# An antibody Fv against a DUF5615 protein

Our target is a DUF5615 domain-containing protein from an Acidimicrobiales bacterium. The site is a helix and the loops on either side of it.

Target sequence: MRLLIDEMHSPRVAEALRADGWDAVALAEDGTLRGSPDARLLAVAVEAGRTMVTEDNGDFLRLAHLSRSEGNAHCGIIITASTRFYRGSVAYPNNLIEALRRFLAAPPVDGDTWVWWLS

Starting antibody Fv: VH: EVQLVESGGGVVQPGRSLRLSCAASEFDLDEYLMHWVRQAPGKGLEWVALIVRRVNFFYYADSVKGRFTISRDNSKNTLYLQMNSLRAEDTAVYYCAREPPTSLLRKKEGNVWGQGTTVTVSS VL: EIVMTQSPAFMSATPGDKVNISCKASQDIRKHLNWYQQKPGEAAIFIIQEADKLVPGISPRFSGSGYGTDFTLTINNIESEDAAYYFCLQDYSFPYTFGGGTKVEIK

Folding the sequences together gives this model.
């Protein structure tokens, strides 16, 4: 499974996952895509064959809902609830890194066009 | 060399259908965002539709939504535009184009358009 | 949708001239601006990506600049082979939108 980590998350998340041998890229590492509209980022993620990792306060949930209702597809979306993975916490980003490690080791999802709330 | 070749244009009456083809060479269509773009005589360019073949991901311009369908055939590395309920305002040269690559997510390769195929909708 | 205003619509140049073509976006599109060249009866050719990055294989006489809303394509030491239709494209947001184009003729 290949990840694209949304720009609000620390680039240390992608770095740690790559050190484990996972294929992960962070938007925070790409100055050309940062600040792009969420529909554009979803299209870029799909083109790259990457699952989007994003927070619950953007447009990705709405875009995912509209996609399913129109028969449109995507490569999966992982939601990192801001109350669970608060970026101002001393636990962040290590708590997110550990949650993504568990997810990647045993993905609870199959196929495409799924949305999963990371636990 | 990387090429896109459109075909299937012609003269048709309003209300009829036409299917355009875009044959790709030297790259795999299922790895890229692919677009249809059109240019009416004496007018500017208008984006029509996109598809990412990897999964069934697509968007359409409002002017064609519900009438046009973008699709592909993996065995032929070919992109299609099915145009139904054609109107006079659909008269244009139709191009297919490969999305410009991004630096982190894809190879830095040039993007190319096809030569175009002409659709004329007239009674 | 994002409106792209391109100017001039037409220009005539002499071999060796430096030519500038302007493209203005109705809102901030960062650097998501591309330039294309299209000769009559031919496929469009991608020449500048991300506002200022020359596409591999394209003459270094072409360059691009700009960020946000104001963008420029520059053709240095223009040659007769550069006679073409030039247009900008924003790929920041759907629907993608084009400038009205600039026809360049060489005397």
């Amino acid at each position: 499974m290949r990840l694209l980590i949304d720009e609000m998350h620390s680039p240390r998340v992608a770095e740690a996952l790559r050190a484990d041998g996972w294929d992960a890229v962070a938007l925070a590492e790409d100055g050309t895509l940062r600040g792009s509209p969420d529909a554009r980022l979803l299209a870029v993620a799909v083109e790259a064959g990457r699952t989007m990792v994003t927070e619950d306060n953007g447009d990705f949930l709405r875009l995912a809902h509209l996609s399913r209702s129109e028969g449109n597809a995507h490569c999966g979306i992982i939601i990192t609830a801001s109350t669970r993975f608060y970026r101002g916490s001393v636990a962040y980003p290590n708590n997110l890194i550990e949650a993504l490690r568990r997810f990647l080791a045993a993905p609870p999802v199959d196929g495409d066009t799924w949305v999963w709330w990371l636990s | 060399e990387v090429q896109l070749v459109e075909s299937g244009g012609g003269v048709v009456q309003p209300g009829r259908s036409l299917r355009l083809s875009c044959a790709a060479s030297e790259f795999d269509l299922d790895e890229y965002l692919m677009h249809w773009v059109r240019q009416a005589p004496g007018k500017g360019l208008e984006w029509v539709a996109l598809i990412v073949r990897r999964v069934n991901f697509f968007y359409y311009a409002d002017s064609v939504k519900g009438r046009f369908t973008i699709s592909r055939d993996n065995s032929k590395n070919t992109l299609y535009l099915q145009m139904n309920s054609l109107r006079a305002e659909d008269t244009a040269v139709y191009y297919c184009a490969r999305e410009p690559p991004t630096s982190l997510l894809r190879k830095k390769e040039g993007n190319v358009w096809g030569q175009g195929t002409t659709v004329t909708v007239s009674s | 949708e994002i409106v792209m205003t391109q100017s001039p619509a037409f220009m005539s140049a002499t071999p060796g001239d430096k030519v500038n073509i302007s493209c203005k976006a109705s809102q901030d599109i960062r650097k998501h601006l591309n330039w294309y060249q299209q000769k009559p009866g031919e496929a469009a050719i991608f020449i500048i990506q991300e506002a200022d990055k020359l596409v591999p294989g394209i003459s270094p006489r072409f360059s691009g600049s700009g960020y946000g809303t104001d963008f420029t394509l520059t053709i240095n030491n223009i040659e007769s082979e550069d006679a073409a239709y030039y247009f900008c494209l924003q790929d920041y947001s759907f629907p993608y939108t084009f400038g009205g184009g600039t026809k360049v003729e060489i005397k």

Numbering runs sequentially along each chain. Every structure and every shift in binding here is computed, and none is confirmed by measurement.

## The flanking loops

We begin with heavy-chain Arg54→Tyr, Phe58→Pro and Arg106→His. Arg54 hydrogen-bonds to the backbone of target Val46 and Glu47, Phe58 lies against target Gly71 and Asn72, and Arg106 forms a salt bridge with Glu47. Predicted affinity is far lower, and no reliable pose emerges. Proline may disturb the backbone hydrogen bond to Asn72, though any of the three could be responsible.

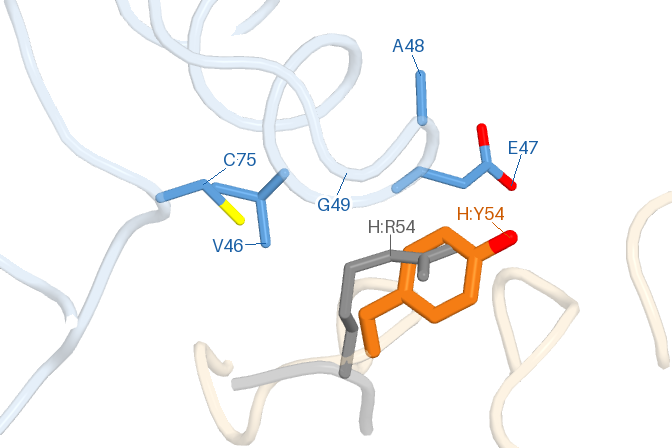
Heavy-chain Arg54→Tyr, overlaid on the earlier pose near target Val46 and Glu47, with the old side chain gray, the new orange and the target blue. Dashes in these pictures mark polar contacts in a single prediction; only those that persist from model to model count as bonds in the text.

Next, heavy-chain Phe58→Tyr joins light-chain Lys53→His and Tyr96→Asp. Phe58 sits by target Asn72, Lys53 grazes target Thr32, and Tyr96 hydrogen-bonds to target Arg40. The set is predicted to be very harmful, leaving the docking uncertain. Aspartate could complement arginine but may be too short here.

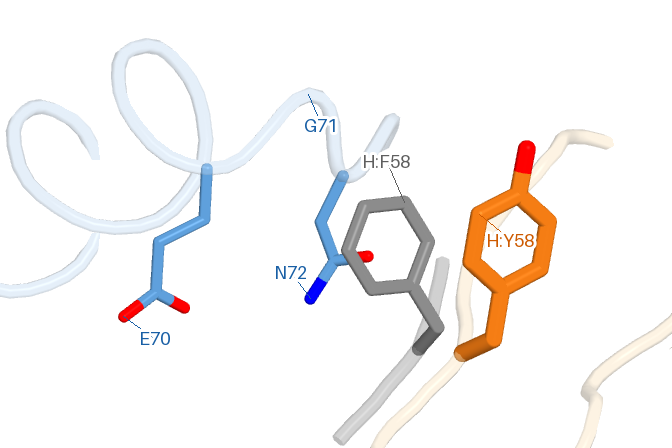
Heavy-chain Phe58→Tyr beside target Glu70, Gly71 and Asn72.

Now take heavy-chain Tyr59→Leu with light-chain Tyr92→Thr. Tyr59 only brushes the target, while Tyr92 covers target Ser36 and Pro37 and hydrogen-bonds to the Gly35 backbone. Predicted affinity falls sharply, with no dependable placement. Aromatic rings stack well on proline, which threonine cannot imitate.

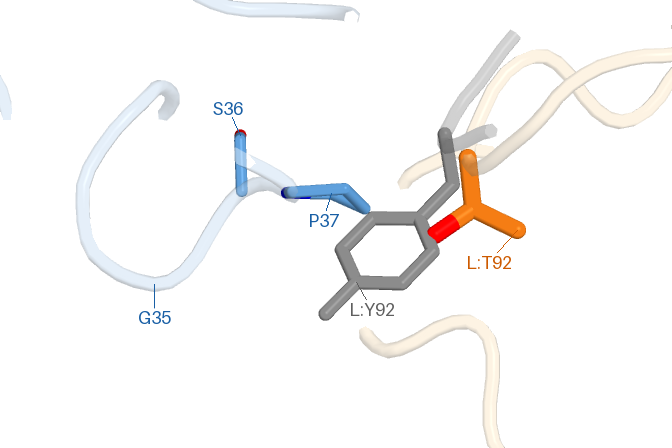
Light-chain Tyr92→Thr, overlaid on the earlier pose at target Gly35, Ser36 and Pro37.

Another variant combines light-chain Tyr92→Val, at that same patch, with heavy-chain Leu33→Gly and Val52→Ala. Leu33 touches target Ala43 and Glu47, and Val52 touches Val46 and Glu47. Predicted binding is much weaker, and the pose is unresolved. All three side chains shrink, probably giving up too much buried surface.

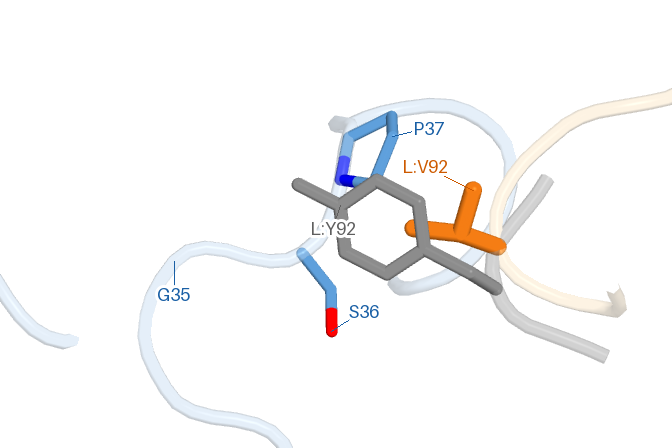
Light-chain Tyr92→Val beside target Gly35, Ser36 and Pro37.

Then come light-chain His32→Gln, Tyr92→Phe and Ser93→Asp. His32 hydrogen-bonds to target Thr32 and Ser36, Tyr92 covers Pro37, and Ser93 just reaches it. Together they are predicted to be helpful, and this becomes the working design. Gln32 makes only glancing contact, but Phe92 stays against Ser36 and Pro37, and Asp93 settles onto Pro37. The ring at 92 seems to matter more than its hydroxyl.

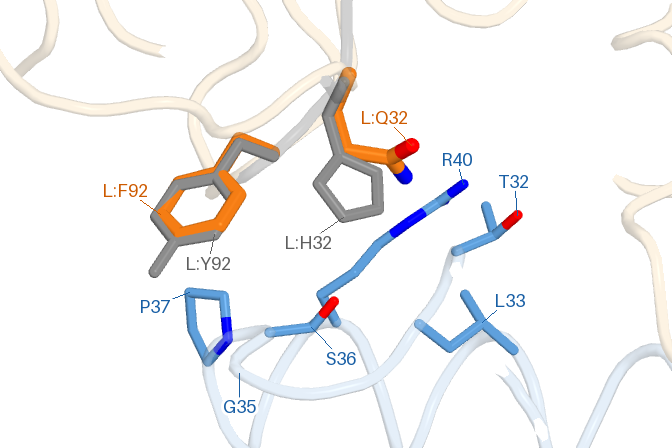
Light-chain Tyr92→Phe and His32→Gln near target Thr32, Ser36 and Pro37.

## The helix around Arg40 and Glu47

Consider heavy-chain Phe57→Ser with light-chain Asp93→Asn and Phe94→Asp. Phe57 rests on target Leu42, Ala43 and Val46, Asp93 on Pro37, and Phe94 on Ala39 and Ala43. Predicted affinity drops steeply, and no convincing complex forms. Small polar groups are probably poor cover for this nonpolar face.

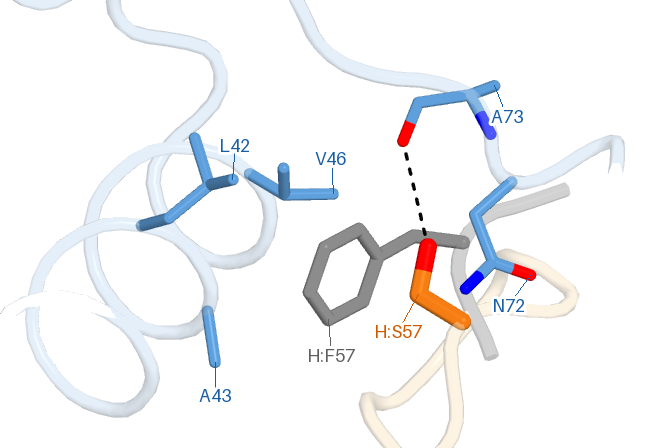
Heavy-chain Phe57→Ser facing target Leu42, Ala43 and Val46.

We turn to heavy-chain Arg106→Gly and light-chain Asp91→Thr. Arg106 no longer has a steady partner, while Asp91 holds target Arg40 by a salt bridge and a backbone hydrogen bond. Predicted affinity is higher, so both changes enter the working design. Thr91 keeps only the backbone bond, and heavy-chain Pro101 now meets target Glu47. The salt bridge appears dispensable, and glycine may let CDR-H3 resettle.

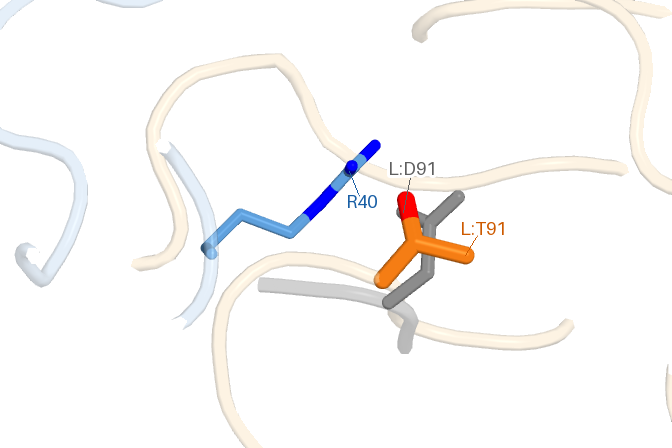
Light-chain Asp91→Thr beside target Arg40.

The next variant carries heavy-chain Phe58→Trp and light-chain Asp93→Ile and Tyr96→His, at positions touching target Asn72, Pro37 and Arg40 respectively. It is predicted to be very harmful and has no trustworthy pose. Tryptophan may crowd the loop, or histidine may fall short of Arg40.

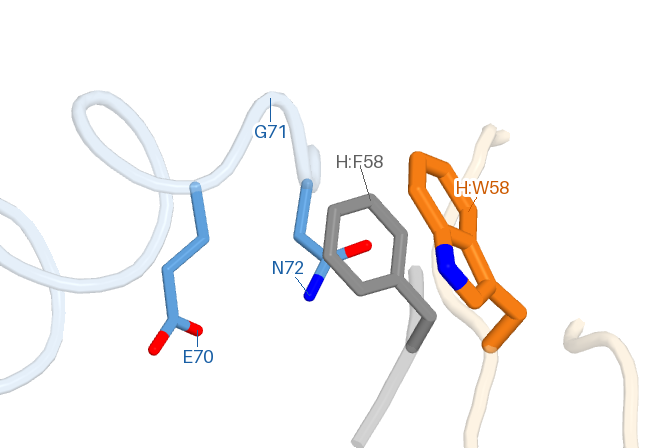
Heavy-chain Phe58→Trp near target Glu70, Gly71 and Asn72.

Now heavy-chain Leu33→Thr and Phe58→Lys accompany light-chain Lys31→Arg. Leu33 contacts target Glu47, Phe58 contacts Gly71 and Asn72, and Lys31 has no stable contact. Predicted affinity is lower. Thr33 hydrogen-bonds to Glu47, Arg31 stays free, and Lys58 keeps the backbone bond to Asn72 without the ring's packing. Heavy-chain Val55 also leaves target His74 and Cys75, so lost packing may contribute.

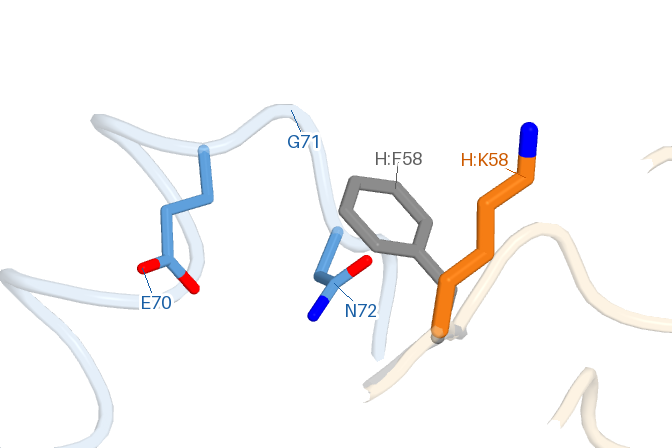
Heavy-chain Phe58→Lys near target Glu70, Gly71 and Asn72.

Another combination is heavy-chain Leu33→Phe and Phe58→Leu with light-chain Tyr96→Arg, replacing neighbours of target Glu47, Asn72 and Arg40 respectively. Predicted binding is far weaker, with no settled orientation. Repulsion between the new arginine and Arg40 is one plausible cause.

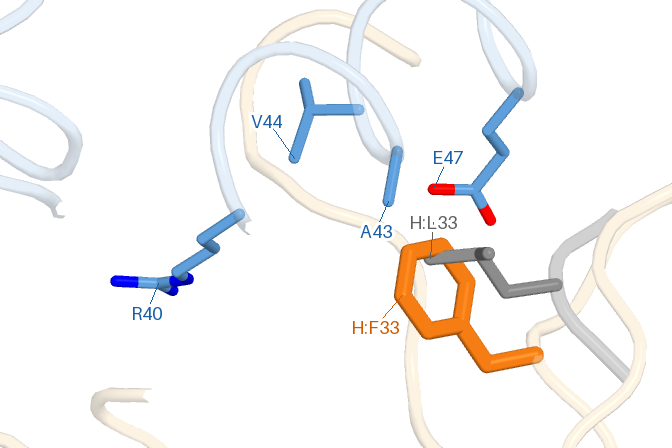
Heavy-chain Leu33→Phe near target Arg40, Ala43, Val44 and Glu47.

Heavy-chain Leu33→Thr and Phe58→Lys, by target Glu47 and Asn72, return with heavy-chain Val55→Arg. Val55 nestles against target Ala73, His74 and Cys75. This trio is predicted to be helpful and becomes the working design. Arg55 leans on target Val46, Lys58 retains its backbone bond, and Thr33 only skims Glu47, which heavy-chain Arg53 engages. Since the shared pair lost ground alongside light-chain Arg31, either Arg55 helps, Arg31 hurts, or both.

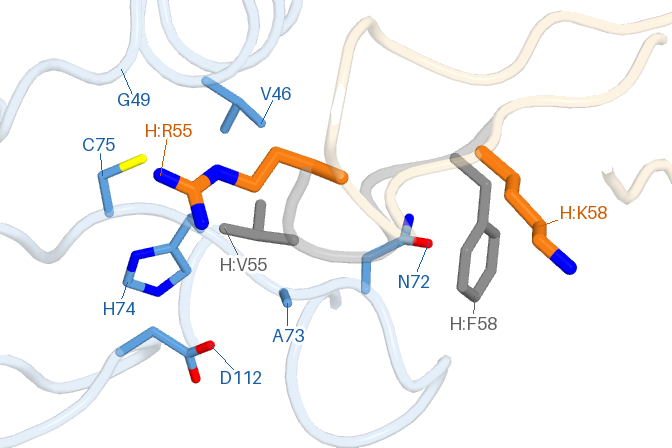
Heavy-chain Val55→Arg and Phe58→Lys near target Val46, Asn72 and His74.

## The rim of the interface

Heavy-chain Tyr32→Phe and Lys107→Leu, with light-chain Lys31→Arg, alter residues that have no lasting target contact. The set is predicted to be harmless but no real gain, so the working design stands. Arg31 hydrogen-bonds to the backbone of target Gly31, perhaps too exposed a bond to count for much.

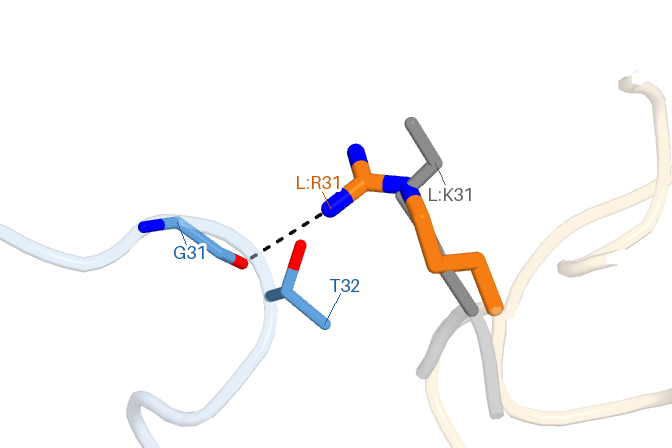
Light-chain Lys31→Arg near target Gly31 and Thr32.

Next, light-chain Lys31→Arg pairs with heavy-chain Gly110→Ile, and neither original residue holds the target. Predicted affinity is far lower. The replacements make no steady contact either, but heavy-chain Thr102 loses its packing against target Val44 and Glu47, and Ser103 its bond to Asp30. A branched residue replacing glycine may reshape CDR-H3.

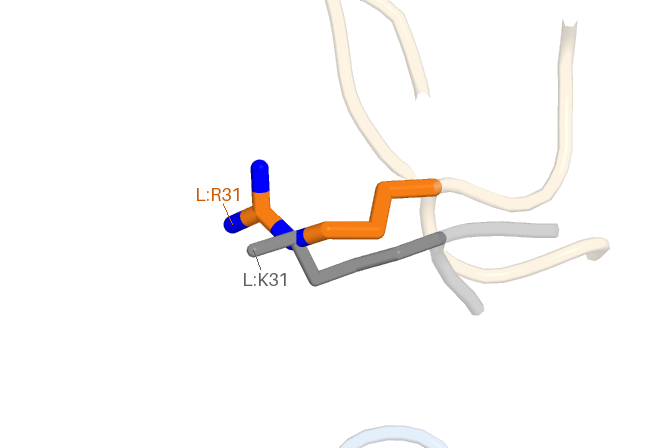
Light-chain Lys31→Arg, with no target residue close enough to draw.

Light-chain Lys31→Arg then joins heavy-chain Arg54→Gly, both at positions currently lacking a consistent partner. The pair is predicted to be harmful. Arg31 reaches target Thr32 and Gly54 stays clear, so the contacts leave the loss unexplained.

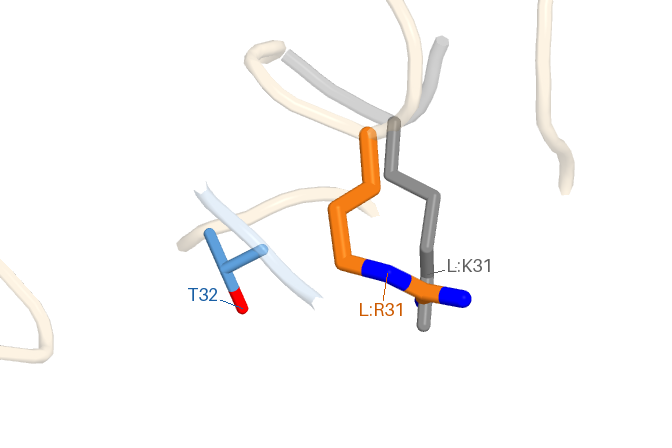
Light-chain Lys31→Arg beside target Thr32.

What about just heavy-chain Lys107→Leu and light-chain Lys31→Arg, again starting without firm contacts? Predicted affinity declines, although Arg31 meets target Thr32 and heavy-chain Thr102 gains a hydrogen bond to Glu47. This pair was neutral alongside heavy-chain Phe32, which may compensate in a way the contacts do not reveal.

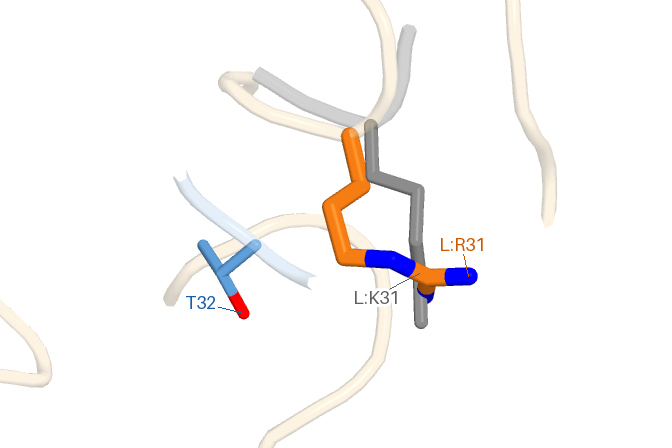
Light-chain Lys31→Arg with target Thr32.

Heavy-chain Tyr32→Phe, Lys107→Leu and Gly110→Ile also replace residues with no persistent hold on the target. Predicted affinity goes down. The new side chains stay unengaged, and heavy-chain Thr102 slips off target Val44, as in the other Ile110 variant, again suggesting a shifted loop.

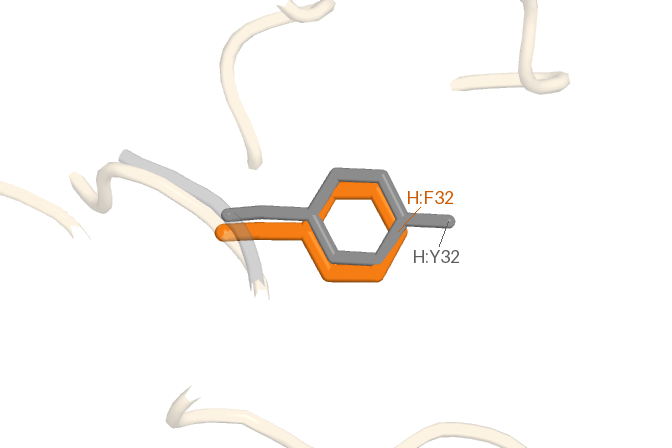
Heavy-chain Tyr32→Phe, with no target residue near enough to draw.

## The end of the helix

Now take heavy-chain Val52→Leu, Arg53→Asn and Leu105→Ala. Val52 lies on target Val46 and Glu47, Arg53 hydrogen-bonds to the Glu47 backbone, and Leu105 touches Ala48. These changes are predicted to be very harmful. Asn53 preserves the bond, Leu52 shifts toward Ala43, and Ala105 meets Glu47, while heavy-chain Leu104 loses Ala48. Poorer nonpolar coverage of the helix is a likely reason.

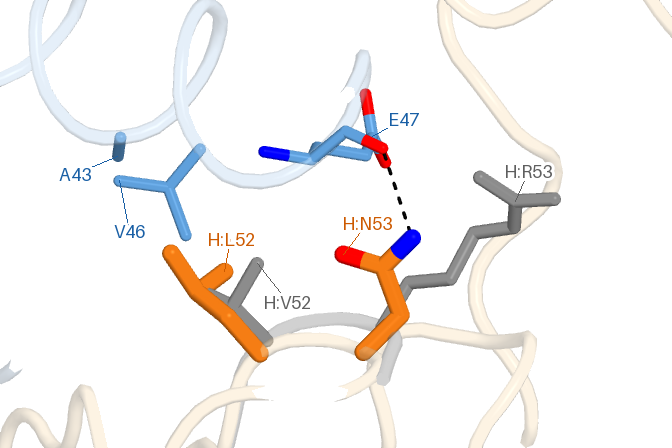
Heavy-chain Val52→Leu and Arg53→Asn near target Ala43, Val46 and Glu47.

## What this surface wants

The best design carries heavy-chain Leu33→Thr, Val55→Arg, Phe58→Lys and Arg106→Gly, with light-chain His32→Gln, Asp91→Thr, Tyr92→Phe and Ser93→Asp. Its predicted affinity is far above the starting design's, and its interface is modelled with confidence.

Best design: VH: EVQLVESGGGVVQPGRSLRLSCAASEFDLDEYTMHWVRQAPGKGLEWVALIVRRRNFKYYADSVKGRFTISRDNSKNTLYLQMNSLRAEDTAVYYCAREPPTSLLGKKEGNVWGQGTTVTVSS VL: EIVMTQSPAFMSATPGDKVNISCKASQDIRKQLNWYQQKPGEAAIFIIQEADKLVPGISPRFSGSGYGTDFTLTINNIESEDAAYYFCLQTFDFPYTFGGGTKVEIK

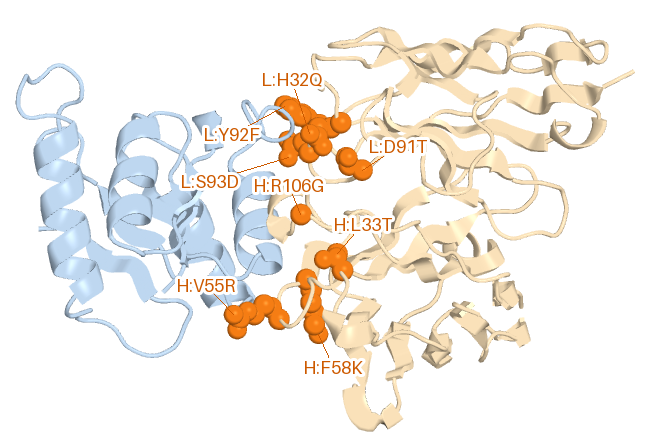
The whole final complex, target pale blue and binder pale orange, with changed side chains as orange spheres.

The predictions favor nonpolar cover for the target's helix: heavy-chain Phe57 over Leu42, Ala43 and Val46, light-chain Phe94 over Ala39 and Ala43, compact heavy-chain Val52 at Val46, and heavy-chain Leu104 and Leu105 around Ala48. Target Pro37 suits an aromatic ring at light-chain 92.

They also favor hydrogen bonds that involve backbone: heavy-chain Arg53 and Thr102 to target Glu47, Asn56 to Ala73, Lys58 to Asn72, and light-chain Thr91 to Arg40. Heavy-chain Lys65 pairs with target Glu70, but a salt bridge to Arg40 seems optional, and heavy-chain Glu99 near target Glu47 remains a possible source of repulsion.

The predictions argue against shrinking the nonpolar anchors, replacing light-chain Tyr96, or putting isoleucine at heavy-chain 110, and light-chain Arg31 never accompanies a gain. Because changes always come in groups, each of these lessons is an inference.